The target was the bacterial imidazole glycerol phosphate synthase subunit HisH.

Target sequence: MITILDYGMGNIRSVEKALESLGAACQVRSDLAGCDRLIIPGVGAFGAAMERVGPLAGEIRAFAATGAPVLGICLGQQLLFDSSEELGEHQGLGLIPGRVRYFPPDMGLKVPHMGWSPITICRQDGIGRNVKDGEQAYFVHSLYTDCADKNDVAAVANYGIPFAAMVQRENIYGAQFHPEKSGDVGMRILRSFLEC

Starting nanobody, numbered sequentially along its chain: EVQLVESGGGLVQPGGSLRLSCAASGFPFDYFFMSWVRQAPGKGLEWVAVISPDERTKDYVDSVKGRFTISRDNAKKSLYLQMNSLRAEDTAVYYCARALGFKPKENVPTSVRGQGTLVTVSS

In silico complex, binder last:
């Protein structure tokens, strides 16, 4: 059973509809009961999300430690990391070594990064395996995940600087973009996750 | 523009050594697995070696283990292949390539590689 975690800050309906369109049985829950695969969605501020997720953080870490697949989407990717500088300093789930950082202030580009941007695939052994270089995904974010281990970057995008568009460490996956809003590219990524 | 430029090939006797270099530009080099692939006369592409973005994990095709060493310098955006104890069957055009992971099928064929440098091992 696929669980979409509802902690009060997610784009749950779009993710649920995307999974259903792929023929997947999914449930929306505020706990991990009956979970075989976990999706952590999210929009909004990192600190507020961690306040809501914090009571479940030990269960999420224990679930991840079993080797069961975990996918973080947008804010959910960011929560996978050790910490974030968004509006202060906040600890995350610590499943992927690294930090969440603001884009540099003097890029000459609008922040948030909003719209369709091409991604380049760095890893073919995970959820990006059916995506070609240059295919586009839908982004909306003011911060990016800075992986301590560059091996954890599964896809790269550019918005003034290169950044991790997707991450992968063992059974832990993330997408900074919104696969549920990224058309066929996004659906292929979600299908690949279902098959992990 | 993505570019990979190989150098260091040449003619060498069996048992000799060569060091191949590859200069990369036009992409964030330190985010990618990098590999060497080769093509012997009249044959298809063969994966030779791969190295992780953080430089710490390497793998090789069995026929070159113990003789070849892949390395990289992320600051210089350069990839290297030290080839020792060369054999006639190592004769090929060697290509620097962007890779998609450690598994041989994930590295060959790749869509991004240079023009190659010829290594000839002959008496």

The structures and binding effects described here, however plausible, were computed rather than measured.

## Trial 1: D54S and K58T

Versus the starting design, the variant with D54S and K58T in CDR2 was predicted to be the stronger binder, and it became the current lead. D54 had hydrogen-bonded to target N151 but held a negative charge close to target D149. Serine kept the hydrogen bonds without that charge, and binder Y31 gained a hydrogen bond to the backbone of target P162. Position 58 made no lasting contact, so relief of repulsion was the likelier explanation, though the changes were not separated.

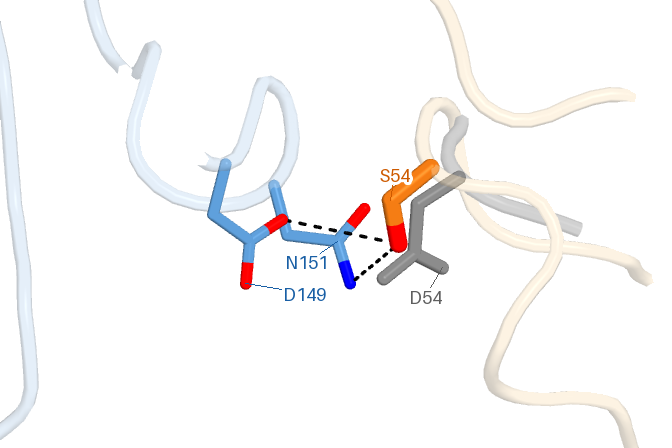
D54S beside target D149 and N151, with the old side chain gray, the new one orange and target residues blue. The close-ups each come from a single predicted structure, whose polar contacts are dashed; the discussion ignores those that don't recur across predictions.

## Trial 2: Y31Q and L100H

Y31Q in CDR1 with L100H in CDR3 was predicted to bind far worse than the current lead. Y31 had rested against target K150, V153, V156 and P162, and L100 against target C122 and Q124. The variant could not be placed reliably. Losing a ring from a largely nonpolar patch may have hurt, but either change could have been responsible.

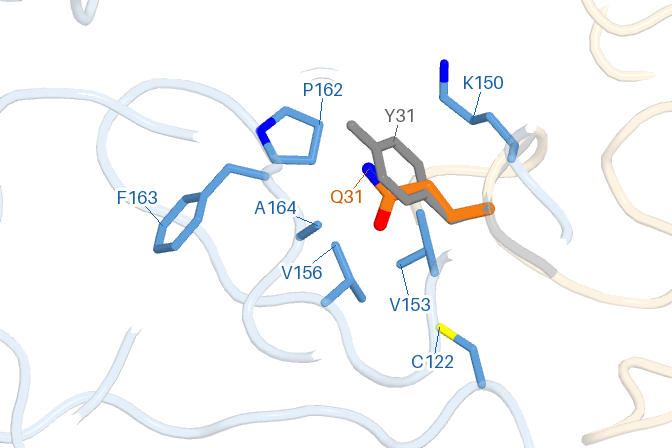
Y31Q laid onto the earlier design's pose, near target K150, V153, V156 and P162.

## Trial 3: S54E

All told, the S54E variant was expected to bind more weakly than the current lead. Glutamate reached the backbone of target K150 but gave up serine's hydrogen bonds to target N151. It also returned a negative charge to the vicinity of target D149, which probably added to the cost.

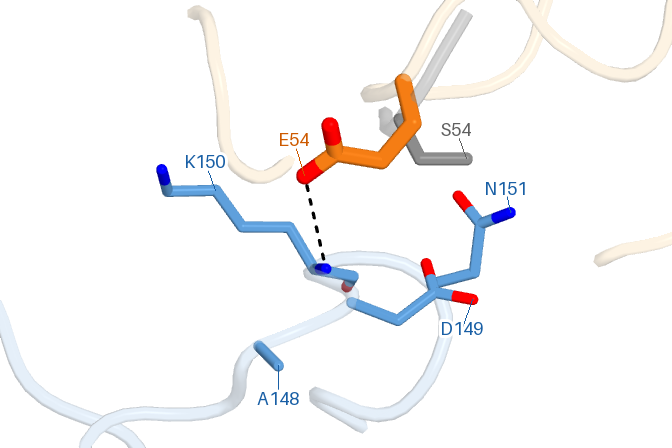
S54E with target D149, K150 and N151.

## Trial 4: Y31W

Against the current lead, the Y31W variant was modelled as by far the weaker binder. No dependable pose replaced tyrosine's packing and its hydrogen bond to target P162. Aromatic character alone seemed insufficient, perhaps because the larger indole did not fit.

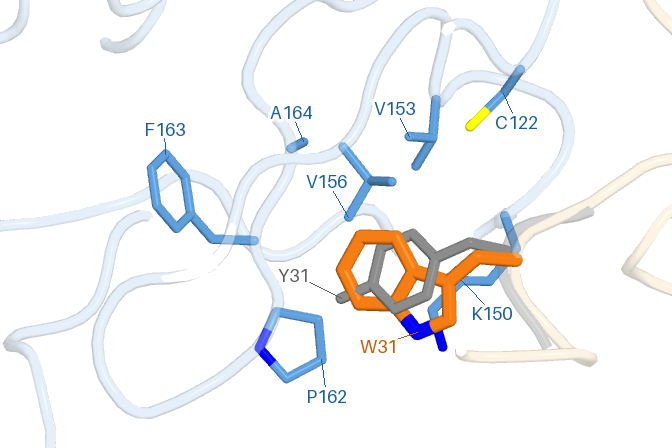
Y31W among target K150, V153, V156 and P162.

## Trial 5: L100K

L100K was predicted to bind better than the current lead and was carried forward. Like leucine, lysine lay against target Q124 and paired with it backbone to backbone. It touched target I121 in place of C122 and added a salt bridge to target D133. Its long hydrocarbon stem apparently preserved packing while delivering a complementary charge.

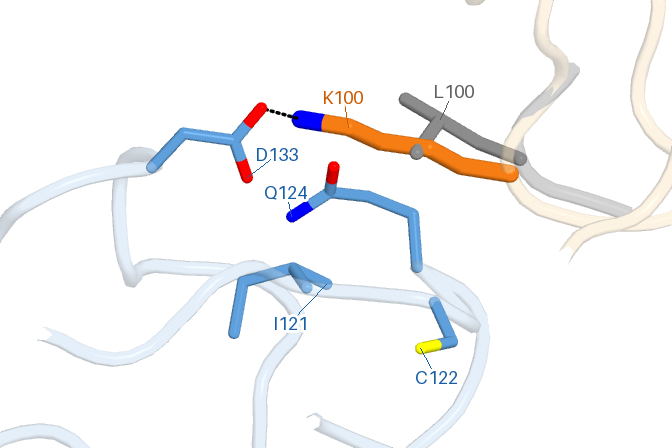
L100K with target I121, C122, Q124 and D133.

## Trial 6: Y31E

Overall, the Y31E variant was computed to bind far more weakly than the current lead. Its position on the target was uncertain, leaving no new contacts to interpret. A carboxylate was probably a poor substitute for a ring against target V153, V156 and P162, even with target K150 nearby.

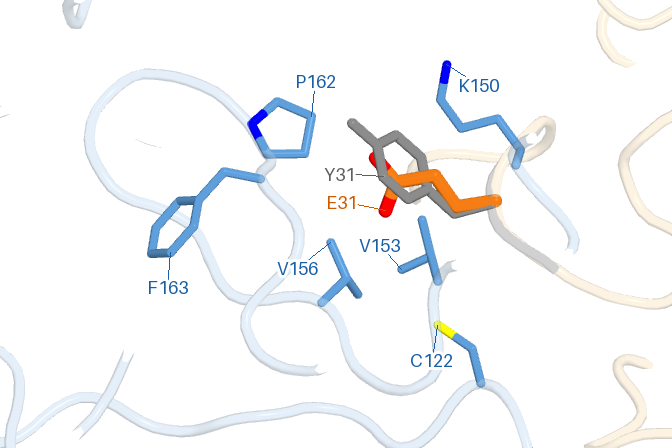
Y31E laid onto the earlier design's pose, near target K150, V153, V156 and P162.

## Trial 7: F33Y

The CDR1 variant F33Y was predicted to be a stronger binder than the current lead, and replaced it. Both rings leaned on target R123. A hydroxyl could suit such a polar neighbour, but no new contact appeared in this comparison to explain the gain.

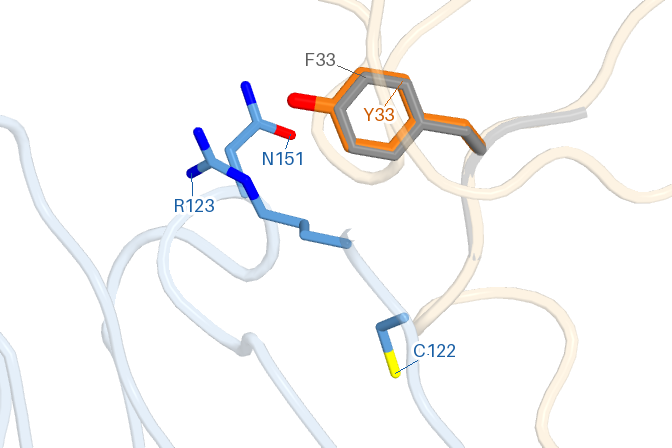
F33Y beside target C122, R123 and N151.

## Trial 8: Y31F, P53A, R56S and P109N

Together, Y31F, P53A, R56S and P109N were modelled to bind better than the current lead, and all four were kept. F31 lost the hydrogen bond to target P162 but extended its packing to target F163. In CDR2, the A53 backbone and S56 each gained a hydrogen bond to target N151, while R56's salt bridge to target D149 disappeared. Position 109 in CDR3 had no stable contact before or after.

Elsewhere, binder K100 picked up target C122, binder E106 met target Q124, and binder D30 lost its salt bridge to target K150. No single change could be credited.

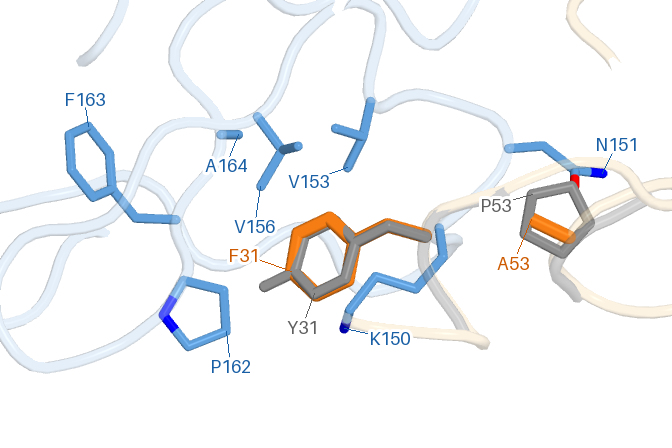
Y31F and P53A with target K150, N151, V153, V156, P162 and F163.

## Trial 9: F31Y and S54D

On balance, the variant with F31Y and S54D was expected to bind more weakly than the current lead. The ring at 31 lost touch with target P162 and F163. D54 still bonded to target N151 but brought like charge near target D149, and binder S52 and S56 lost their bonds to N151. The charge was a plausible culprit, given trial 3, although this pair did not isolate it.

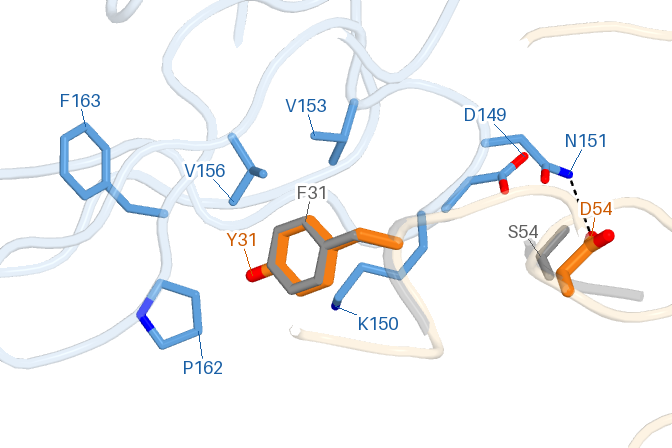
F31Y and S54D with target D149, N151, V156, P162 and F163.

## Trial 10: D30E

The CDR1 variant D30E was predicted to be about as good a binder as the current lead, and was not adopted. Both acids only grazed target K150, so the extra reach seemed to offer little.

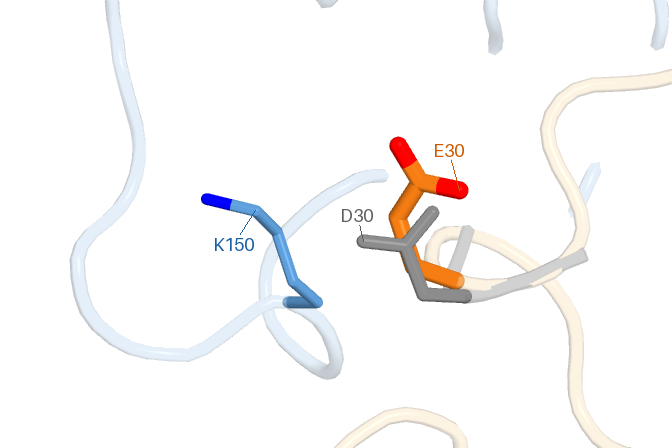
D30E near target K150.

## Trial 11: K100W

Versus the current lead, K100W was computed to bind far worse. Tryptophan retained the packing and backbone bond with target Q124, but lost contact with target I121, C122 and R123, along with the salt bridge to target D133. This suggested that the site favored a flexible, positive side chain over bulk.

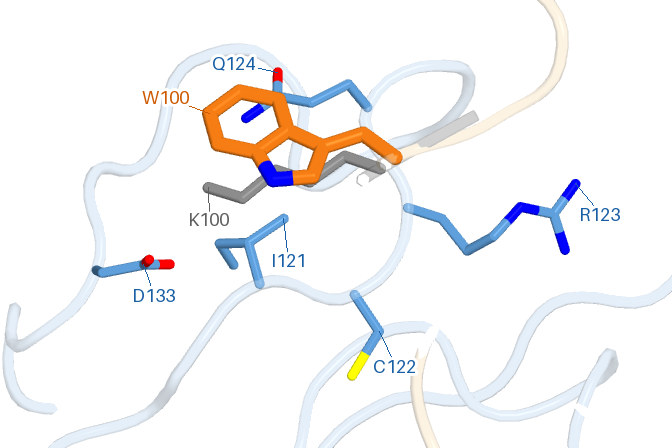
K100W with target I121, C122, R123, Q124 and D133.

## Trial 12: F31Y and A53P

All told, the variant with F31Y and A53P was predicted to bind much like the current lead, which stayed in place. Tyrosine traded contact with target F163 for the hydrogen bond to target P162, and proline replaced a backbone bond to target N151 with packing. These reversions appeared neutral as a pair, pointing toward S54D as the liability in trial 9.

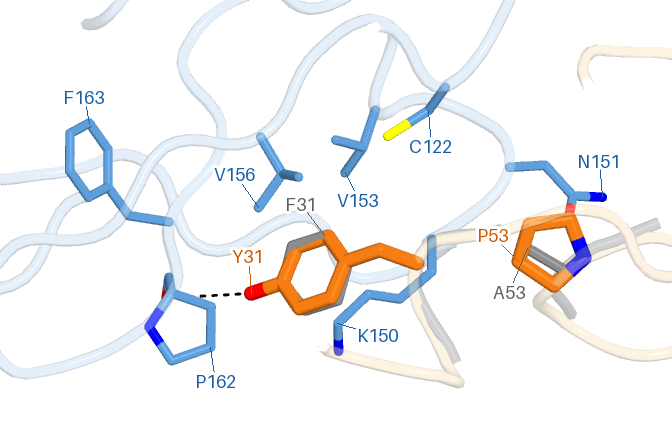
F31Y and A53P with target K150, N151, P162 and F163.

## Trial 13: S52D

Compared with the current lead, the CDR2 variant S52D was modelled as a roughly equal binder, and was not kept. Aspartate preserved the hydrogen bond to target N151, and both it and binder A53 settled against that residue. Unlike the acids at 54, it showed no close approach to target D149, which may explain the tolerance.

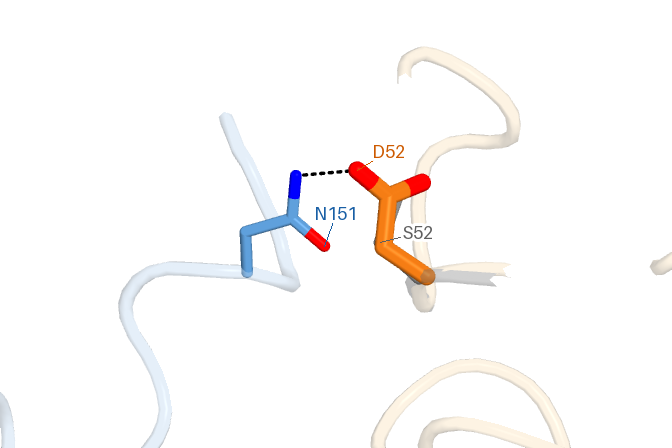
S52D beside target N151.

## Trial 14: S56G

S56G was predicted to bind about as well as the current lead, so serine stayed. Binder positions 52 and 56 both lost hydrogen bonds to target N151, while binder A53 gained packing there. Those bonds were apparently dispensable or compensated for.

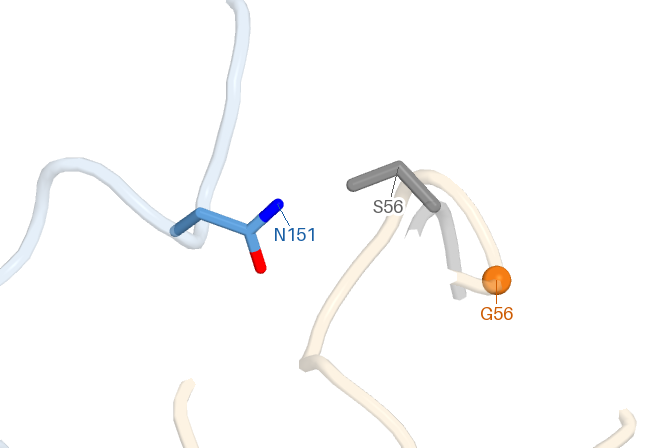
S56G near target N151.

## Trial 15: F31L and S54H

Taken together, F31L and S54H were expected to make binding far weaker than in the current lead. They removed the ring from the patch around target V156 and the serine bonded to target D149 and N151. Poorer packing and crowding were both possible, but the variant had no trustworthy pose and the two effects could not be separated.

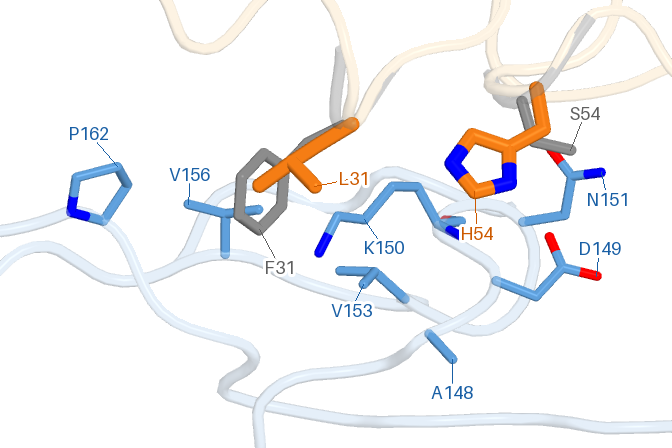
F31L and S54H with target D149, K150, N151, V153, V156 and P162.

## Trial 16: S54L

Versus the current lead, the S54L variant was predicted to be a much weaker binder. Leucine touched target D149 and K150 but made none of serine's hydrogen bonds. Binder S52 also lost its bond to target N151, and binder K100 its contact with target R123. Nonpolar bulk seemed ill suited to the polar loop and helix edge facing position 54.

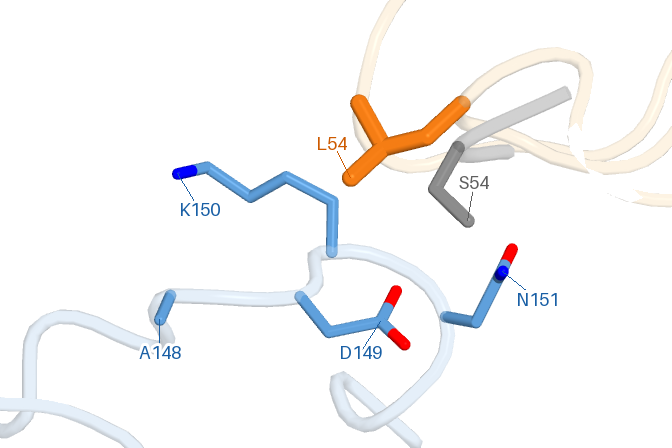
S54L with target D149, K150 and N151.

## Trial 17: K100W and F102L

The CDR3 pair K100W and F102L was computed to bind far worse than the current lead. W100 found a hydrogen bond to the backbone of target I121 but again lacked the salt bridge to target D133, and binder E106 lost contact with target Q124. Position 102 made no persistent contact in either form. Given trial 11, K100W probably accounted for the loss.

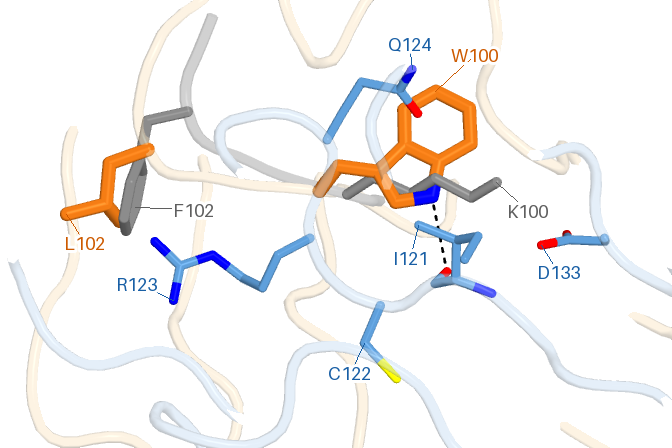
K100W and F102L with target I121, C122, Q124 and D133.

## The resulting design and the target's preferences

The best design was the one from trial 8, carrying Y31F, F33Y, P53A, D54S, R56S, K58T, L100K and P109N. It was predicted to bind far better than the start, with a confidently modelled interface.

Final sequence: EVQLVESGGGLVQPGGSLRLSCAASGFPFDFFYMSWVRQAPGKGLEWVAVISASESTTDYVDSVKGRFTISRDNAKKSLYLQMNSLRAEDTAVYYCARAKGFKPKENVNTSVRGQGTLVTVSS

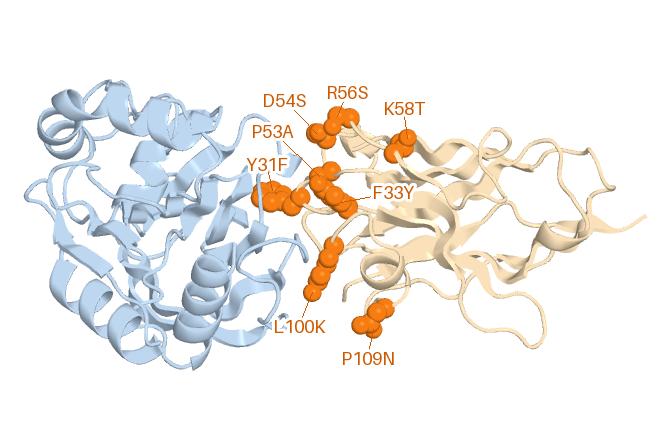
The whole final complex, with the target pale blue, the binder pale orange and side chains that differ from the start as orange spheres.

In CDR1, the predictions favored phenylalanine or tyrosine at 31, against target K150, V153, V156 and P162. Binder P28 and F32, never varied, also packed around target V156. Tyrosine was preferred to phenylalanine at 33, and in the final model it hydrogen-bonded to target R123.

In CDR2, they favored a small, neutral serine at 54, bonding to target D149 and N151, while 52, 53 and 56 tolerated the alternatives tried. In CDR3, they favored lysine at 100, lying along target I121 to Q124 and joining binder R98 in pairing with target D133.

The predictions argued against tryptophan or glutamate at 31, an acid or leucine at 54, and tryptophan at 100. Glutamine or leucine at 31 and histidine at 54 or 100 also looked risky, but were seen only in paired changes.